Researcher: The target is the glycine cleavage system H protein from Rhodobacterales: MKFTEEHLWLRVEDGEDEITVGLSAYGAEQLGEAKFVELPDEGDVVSVDDPVVVIEADDDAVDILAPLDGEITEVNERLVEAPEVISEDPQGDGWLFKMSIDDLDALEELMDEAAYQKYIR

The starting minibinder is: PSRAELVKEVFRIYREARESSPGEFGRLARRMKAVIEELEARGQRKTARQLRHFLLVKGEFTPDQRAVIRRVLQ

In silico complex, binder last:
């Protein structure tokens, strides 16, 4: 599992160029309770730092930016009816989207969990 | 404004409306309706339905405010 400085986790799907992306437990705690999510469309082509998801929480909105270049392949439609799952299980059922990626080396350069835990300390 | 920017605008108004006086709440509710109608006019009906559902079902309003929301958004 890989992490970004923007508090995203990235998990490689088995045997594929596809990753699942979500908000780290630390990032979800900083956000507060998620009330509404605007998800991207499947098939959207994105570049690093493109805004992809908007999460509305109690006092503010957070833009989730694309962590890598690629294409959105799946969105977690459950979050439309139950955005609180982002806050309750951010690293499990609260996943945000899946995307295909072009550059596996860019993925491997991201923080592992140990580096991330050191970063947020 | 993008779809995401219109969503953020509804939520900015929502947060203001929750703290507003009774005299101001109706005006703010009508402003939220107008933004949702803009999304509908653009063909963004899924997003508009999600916002209506949020305001009607999940929105944190007093009973009096909720009655206004129901009246305005119907």
């Amino acid at each position: 599992m890989k992490f970004t400085e923007e508090h995203l986790w990235l998990r490689v799907e088995d045997g594929e160029d596809e990753i699942t992306v979500g908000l780290s437990a630390y990032g979800a705690e900083q956000l507060g309770e998620a009330k509404f999510v605007e998800l991207p469309d499947e098939g959207d082509v994105v570049s690093v730092d493109d805004p992809v998801v908007v999460i509305e929480a109690d006092d503010d909105a957070v833009d989730i930016l694309a962590p890598l270049d690629g294409e959105i392949t799946e969105v977690n439609e459950r979050l439309v009816e139950a955005p609180e799952v982002i806050s309750e299980d951010p690293q499990g059922d609260g996943w945000l989207f899946k995307m295909s990626i072009d550059d596996l080396d860019a993925l491997e350069e991201l923080m592992d969990e140990a580096a991330y835990q050191k970063y947020i300390r | 404004p993008s779809r995401a920017e219109l969503v953020k605008e509804v939520f900015r108004i929502y947060r203001e409306a929750r703290e507003s006086s009774p005299g101001e709440f109706g005006r703010l509710a009508r402003r939220m309706k107008a933004v949702i109608e803009e999304l509908e006019a653009r063909g963004q009906r899924k997003t508009a339905r999600q916002l209506r559902h949020f305001l009607l079902v999940k929105g944190e309003f007093t009973p009096d405010q909720r009655a206004v929301i129901r009246r305005v958004l119907q």

Modeller: All structures and binding outcomes here are computational estimates, and none has been measured.

Researcher: What does R15S/E60W do to the binder?

Modeller: Predicted affinity decreases sharply. Binder Arg15 originally forms a salt bridge with target Glu56 and hydrogen-bonds to the neighbouring backbone, while binder Glu60 pairs with target Lys35. With both charges gone, no reliable bound arrangement emerges, and the edits' effects cannot be separated.

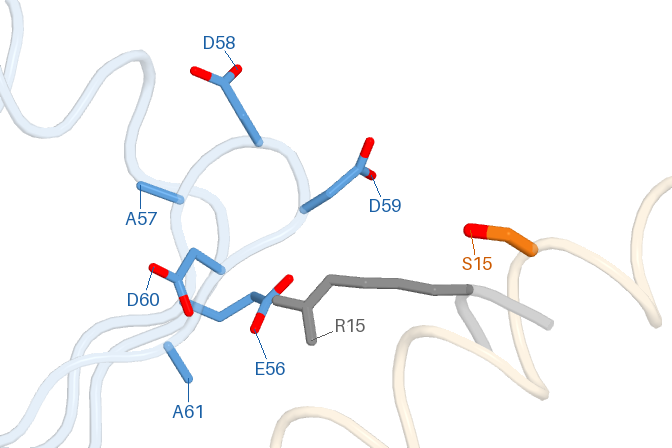
R15S beside target Glu56 to Ala61, with the old side chain gray, the new one orange and target residues blue. The close-ups each come from a single predicted structure, whose polar contacts are dashed; the description keeps to bonds found in a majority of the models.

Researcher: What about R3E/K58L?

Modeller: Predicted binding is weaker. Binder Arg3 pairs with target Glu38 and Asp41, whereas glutamate puts a like charge near Glu38, probably repelling it. Binder Leu58 trades lysine's hydrogen bond to the target's Glu81 backbone for contacts with target Lys35 and Pro83. Either edit could contribute.

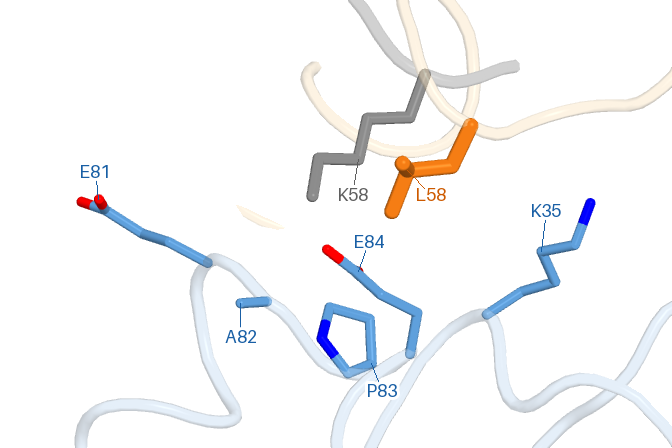
K58L near target Lys35, Glu81 and Pro83.

Researcher: How does K8R fare?

Modeller: Predicted affinity is lower. Arginine keeps the salt bridge to target Asp63 but loses lysine's packing against target Val54 and Ala61. That suggests the fit of the side chain's hydrocarbon stem matters here, beyond its charge.

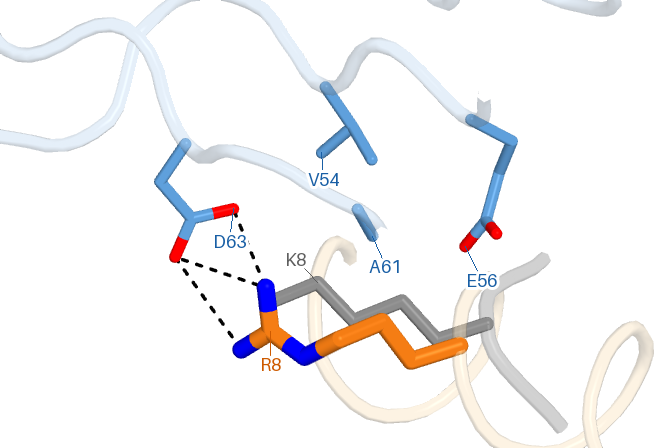
K8R with target Val54, Ala61 and Asp63.

Researcher: And R15Y?

Modeller: The modelled interaction gets much weaker. Tyrosine hydrogen-bonds to target Glu56 and the Asp58 backbone, but cannot reproduce arginine's salt bridge. Binder Lys8 also loses target Val54 and Asp63. This acidic stretch of the target seems to favor a positive partner.

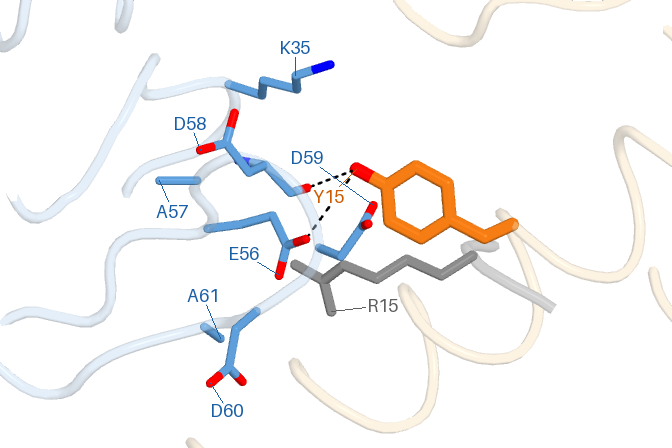
R15Y beside target Glu56, Asp58 and Asp60.

Researcher: What happens with K8W/F11N?

Modeller: The modelled interface deteriorates badly. In the template, still the starting design, Lys8 pairs with target Asp63 and Phe11 rests against target Phe36 and Glu56. The edits put a bulky ring and a small polar group on that face of helix 1. The binder's placement becomes too uncertain to assign new contacts.

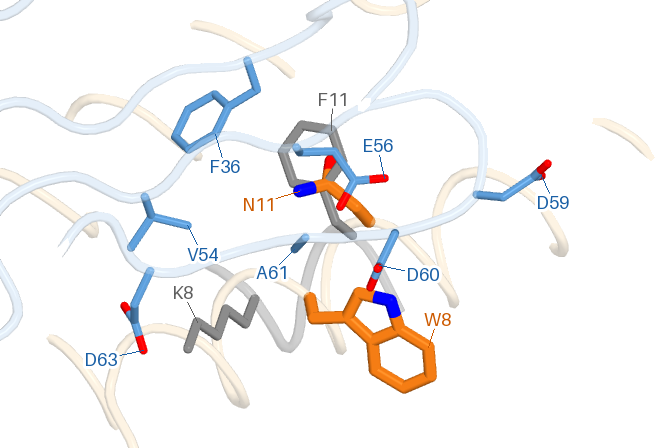
K8W/F11N near target Phe36, Val54, Glu56 and Asp63.

Researcher: And the pair F11V/R15Y?

Modeller: Predicted binding is far weaker, with no dependable bound structure. Valine offers less surface to target Phe36, and tyrosine removes the charge facing target Glu56. R15Y is already very costly alone, so this trial says little about valine.

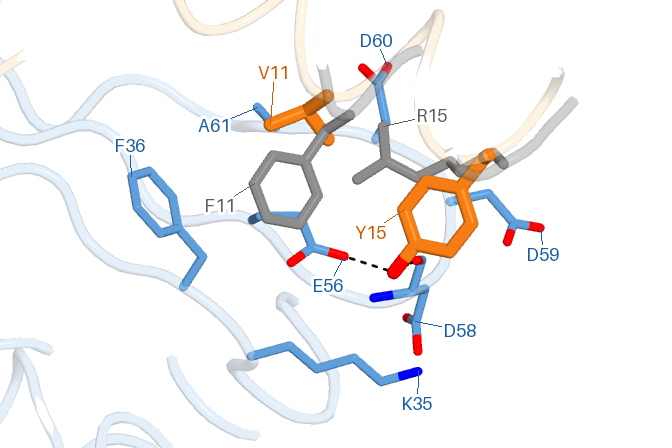
F11V/R15Y with target Phe36, Glu56 and Asp60.

Researcher: What does T47R do on helix 3?

Modeller: Predicted affinity decreases. Threonine only grazes target Glu38, while arginine forms salt bridges with target Glu38 and Asp41 and a hydrogen bond to the Leu39 backbone. These added contacts do not explain the decline.

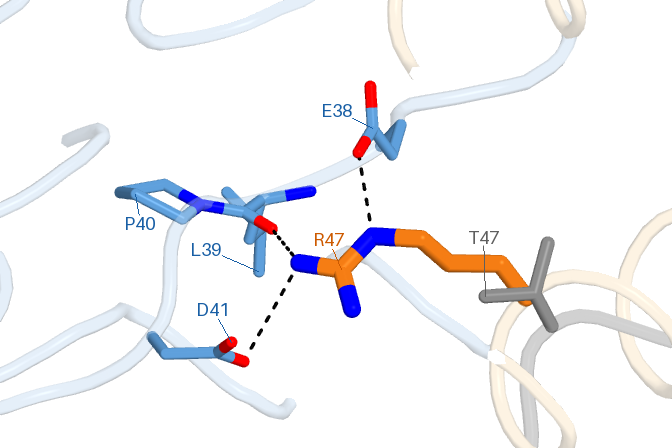
T47R beside target Glu38, Leu39 and Asp41.

Researcher: How about F54L?

Modeller: Predicted affinity is much lower. Binder Phe54, on helix 3, lies against Lys35 and Phe36 of a target strand, and with leucine the binder cannot be placed reliably. Since leucine is also hydrophobic, the ring's broad, flat shape probably matters.

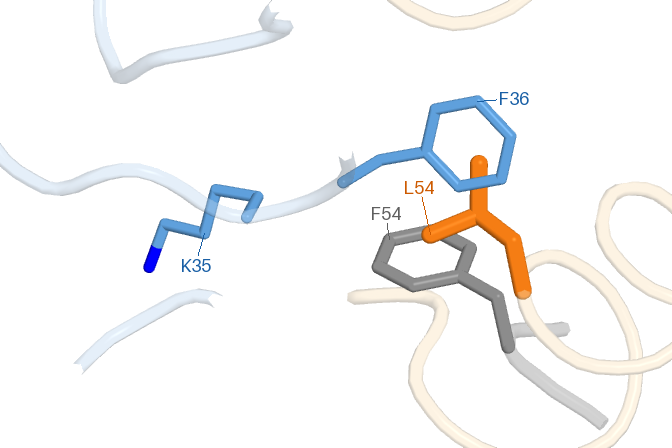
F54L with target Lys35 and Phe36.

Researcher: What comes of F11L/V57E?

Modeller: Predicted affinity increases, and both edits enter the template. Binder Leu11 keeps the packing against target Phe36 and Glu56 and adds Ala61. Binder position 57 has no lasting target contact before or after. A better leucine fit is plausible, but this trial isolates neither edit.

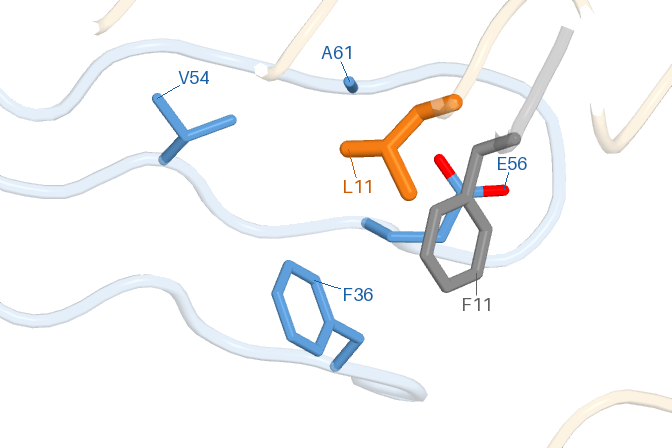
F11L among target Phe36, Glu56 and Ala61.

Researcher: And T47S on that template?

Modeller: The modelled interface improves, so Ser47 is carried forward. Like threonine in this template, serine touches and hydrogen-bonds to target Glu38. Binder Arg3 shifts from target Asp44 to the Val52 backbone. Given the arginine result, position 47 may suit a small side chain, though its own contacts do not explain the gain.

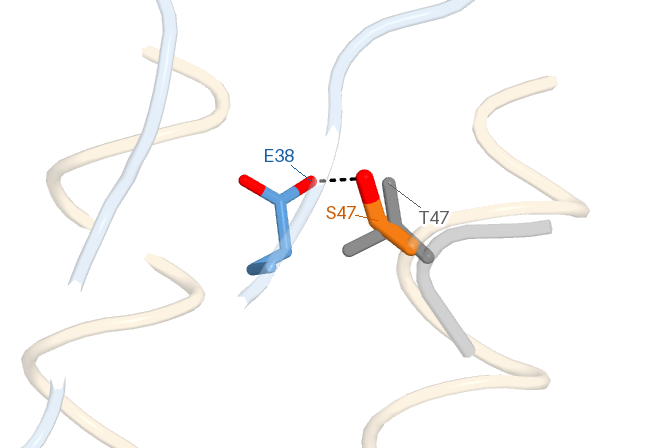
T47S next to target Glu38.

Researcher: What does L11E do?

Modeller: Predicted binding is much weaker, and no trustworthy bound arrangement remains. Leucine contacts target Phe36, Glu56 and Ala61. Glutamate there would presumably sacrifice hydrophobic packing and bring a negative charge up against Glu56.

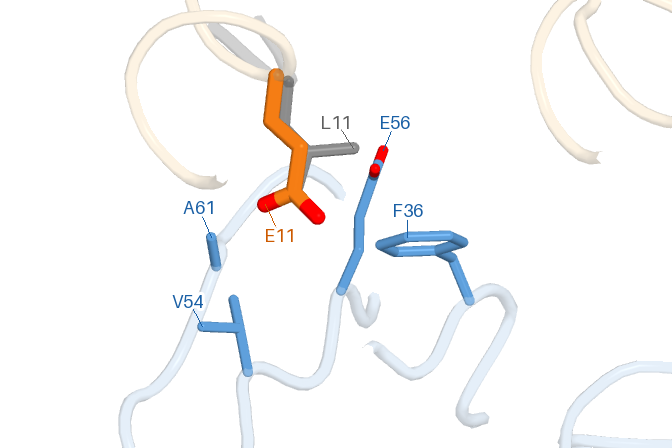
L11E near target Phe36, Glu56 and Ala61.

Researcher: How does A4L compare?

Modeller: The modelled interaction gets stronger, and Leu4 joins the template. From helix 1, alanine reaches only target Pro51, while leucine also meets target Glu38, Val52 and Val54. The longer side chain appears to cover a largely hydrophobic patch that alanine leaves open.

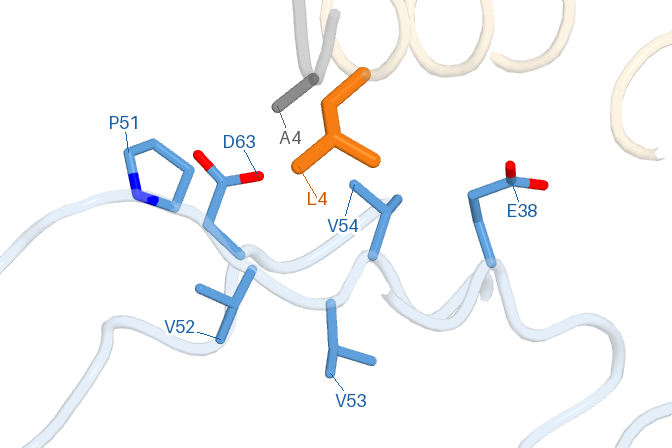
A4L with target Glu38, Pro51, Val52 and Val54.

Researcher: What about K8Y/K46R?

Modeller: Predicted affinity decreases steeply. Binder Tyr8 packs against target Val54 and Ala61 and hydrogen-bonds to the latter's backbone, but gives up Asp63. Binder Arg46 keeps lysine's salt bridge to target Glu77 and adds one to Asp41. Losing Asp63 or accommodating the ring may be costly, but neither edit is tested alone.

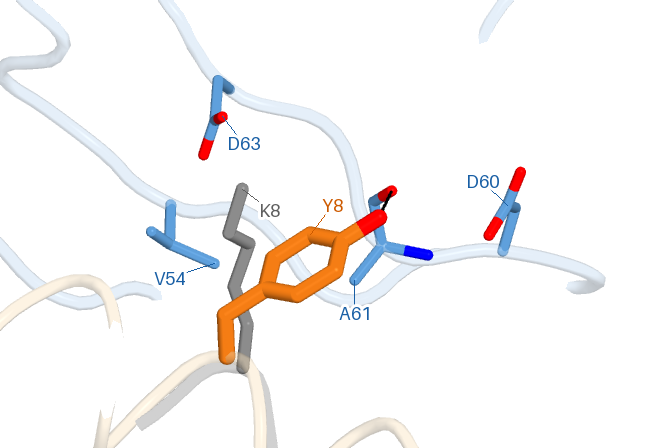
K8Y beside target Val54, Ala61 and Asp63.

Researcher: And L4F/E60D?

Modeller: The modelled interface deteriorates greatly. Binder Phe4 touches the same target residues as leucine, while the shorter Asp60 in the binder's loop loses the salt bridge to target Lys35. Insufficient reach is a likely factor, though the bulkier ring may also fit poorly.

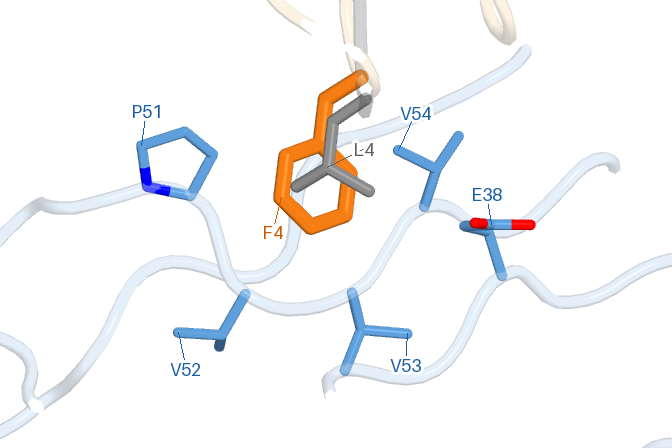
L4F among target Glu38, Pro51, Val52 and Val54.

Researcher: What happens with L11V?

Modeller: Predicted affinity is far lower. Valine still touches target Glu56 but loses Phe36 and Ala61. Hydrophobicity alone seems insufficient: the side chain apparently has to reach Phe36, as leucine and phenylalanine do.

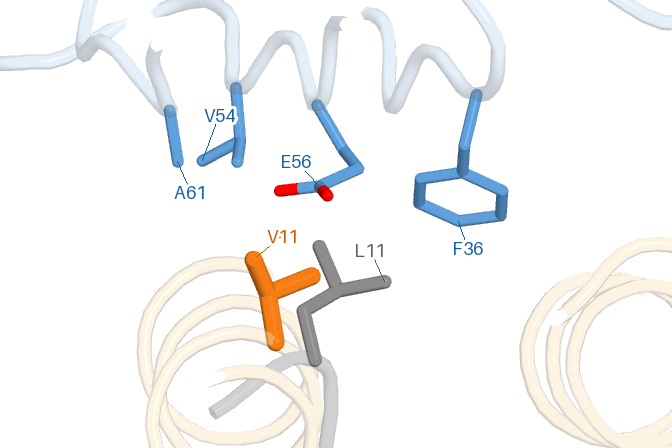
L11V with target Phe36, Glu56 and Ala61.

Researcher: How does Q50N fare?

Modeller: Predicted binding is stronger, and the template takes Asn50. Glutamine packs against target Phe36 and Val80, which asparagine merely brushes. However, binder His53, a turn along helix 3, gains packing and a hydrogen bond with target Glu81, so the benefit may be indirect.

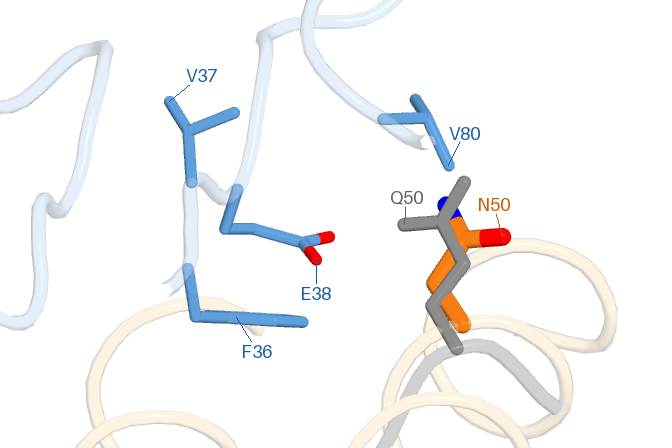
Q50N near target Phe36 and Val80.

Researcher: What does K8Q do?

Modeller: Predicted affinity is essentially unchanged, so the template keeps Lys8. Glutamine still packs against target Val54, adds Ala61, and replaces the Asp63 salt bridge with a hydrogen bond. Charge seems dispensable if a slender side chain engages both Val54 and Asp63.

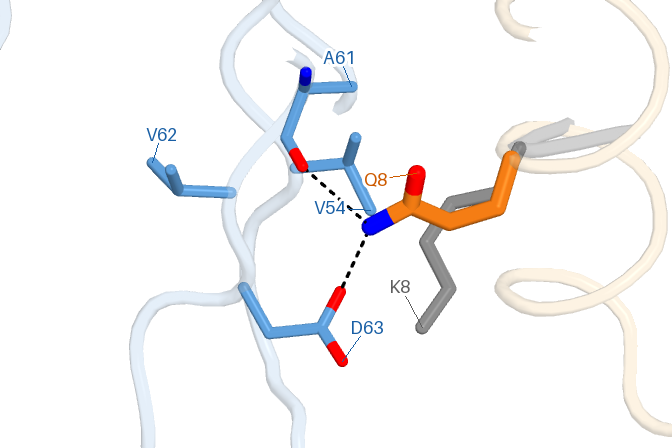
K8Q beside target Val54, Ala61 and Asp63.

Researcher: And L11A/R15E?

Modeller: The modelled interaction gets far weaker. Binder Ala11 no longer reaches target Phe36. Binder Glu15 loses arginine's salt bridges with target Glu56 and Asp60 and sets a like charge beside Glu56. Earlier trials suggest both edits hurt, though their shares are unknown.

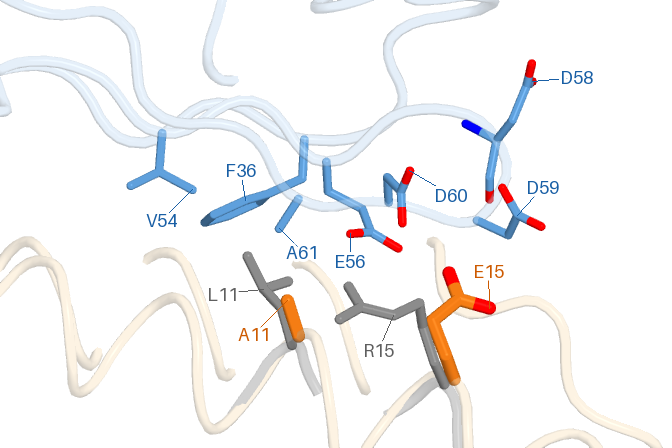
L11A/R15E with target Phe36, Glu56 and Asp60.

Researcher: Which design is best overall?

Modeller: The one carrying A4L/F11L/T47S/Q50N/V57E, whose predicted affinity is much higher than the starting design's: PSRLELVKEVLRIYREARESSPGEFGRLARRMKAVIEELEARGQRKSARNLRHFLLEKGEFTPDQRAVIRRVLQ

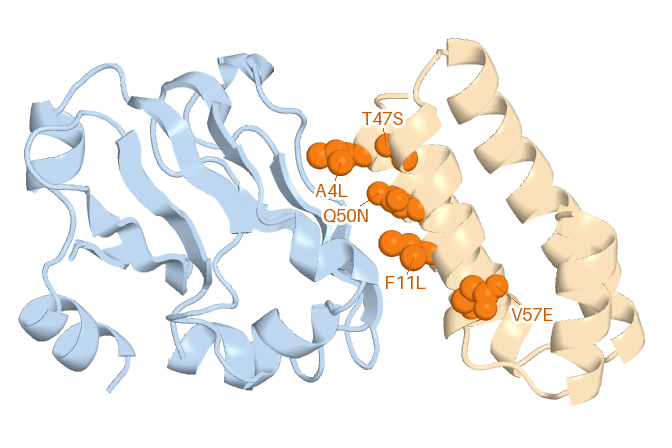
The whole final complex, with the target pale blue, the binder pale orange and side chains that differ from the start as orange spheres.

Researcher: What does this target want from a binder?

Modeller: The predictions favor hydrophobic packing on the target's strands, surrounded by complementary charges. Binder Leu11, Leu51 and an aromatic Phe54 gather around target Phe36, while binder Leu4 covers target Pro51, Val52 and Val54.

Around that core, binder Arg3 pairs with target Glu38, binder Arg15 with target Glu56 and Asp60, binder Lys46 with target Glu77, and binder Glu60 with target Lys35. On the binder, the predictions also favor lysine or glutamine at position 8, a small serine at 47, and asparagine at 50, with His53 reaching target Glu81.

They disfavor short or acidic side chains at binder position 11, replacing Arg15, and swapping the Phe54 ring for leucine. Paired edits also caution against an acid at 3, rings at 4 or 8, and shortening Glu60. Although the target surface is acidic, arginine at 8 or 47 lowers predicted affinity, so a salt bridge alone is no guarantee of a better fit.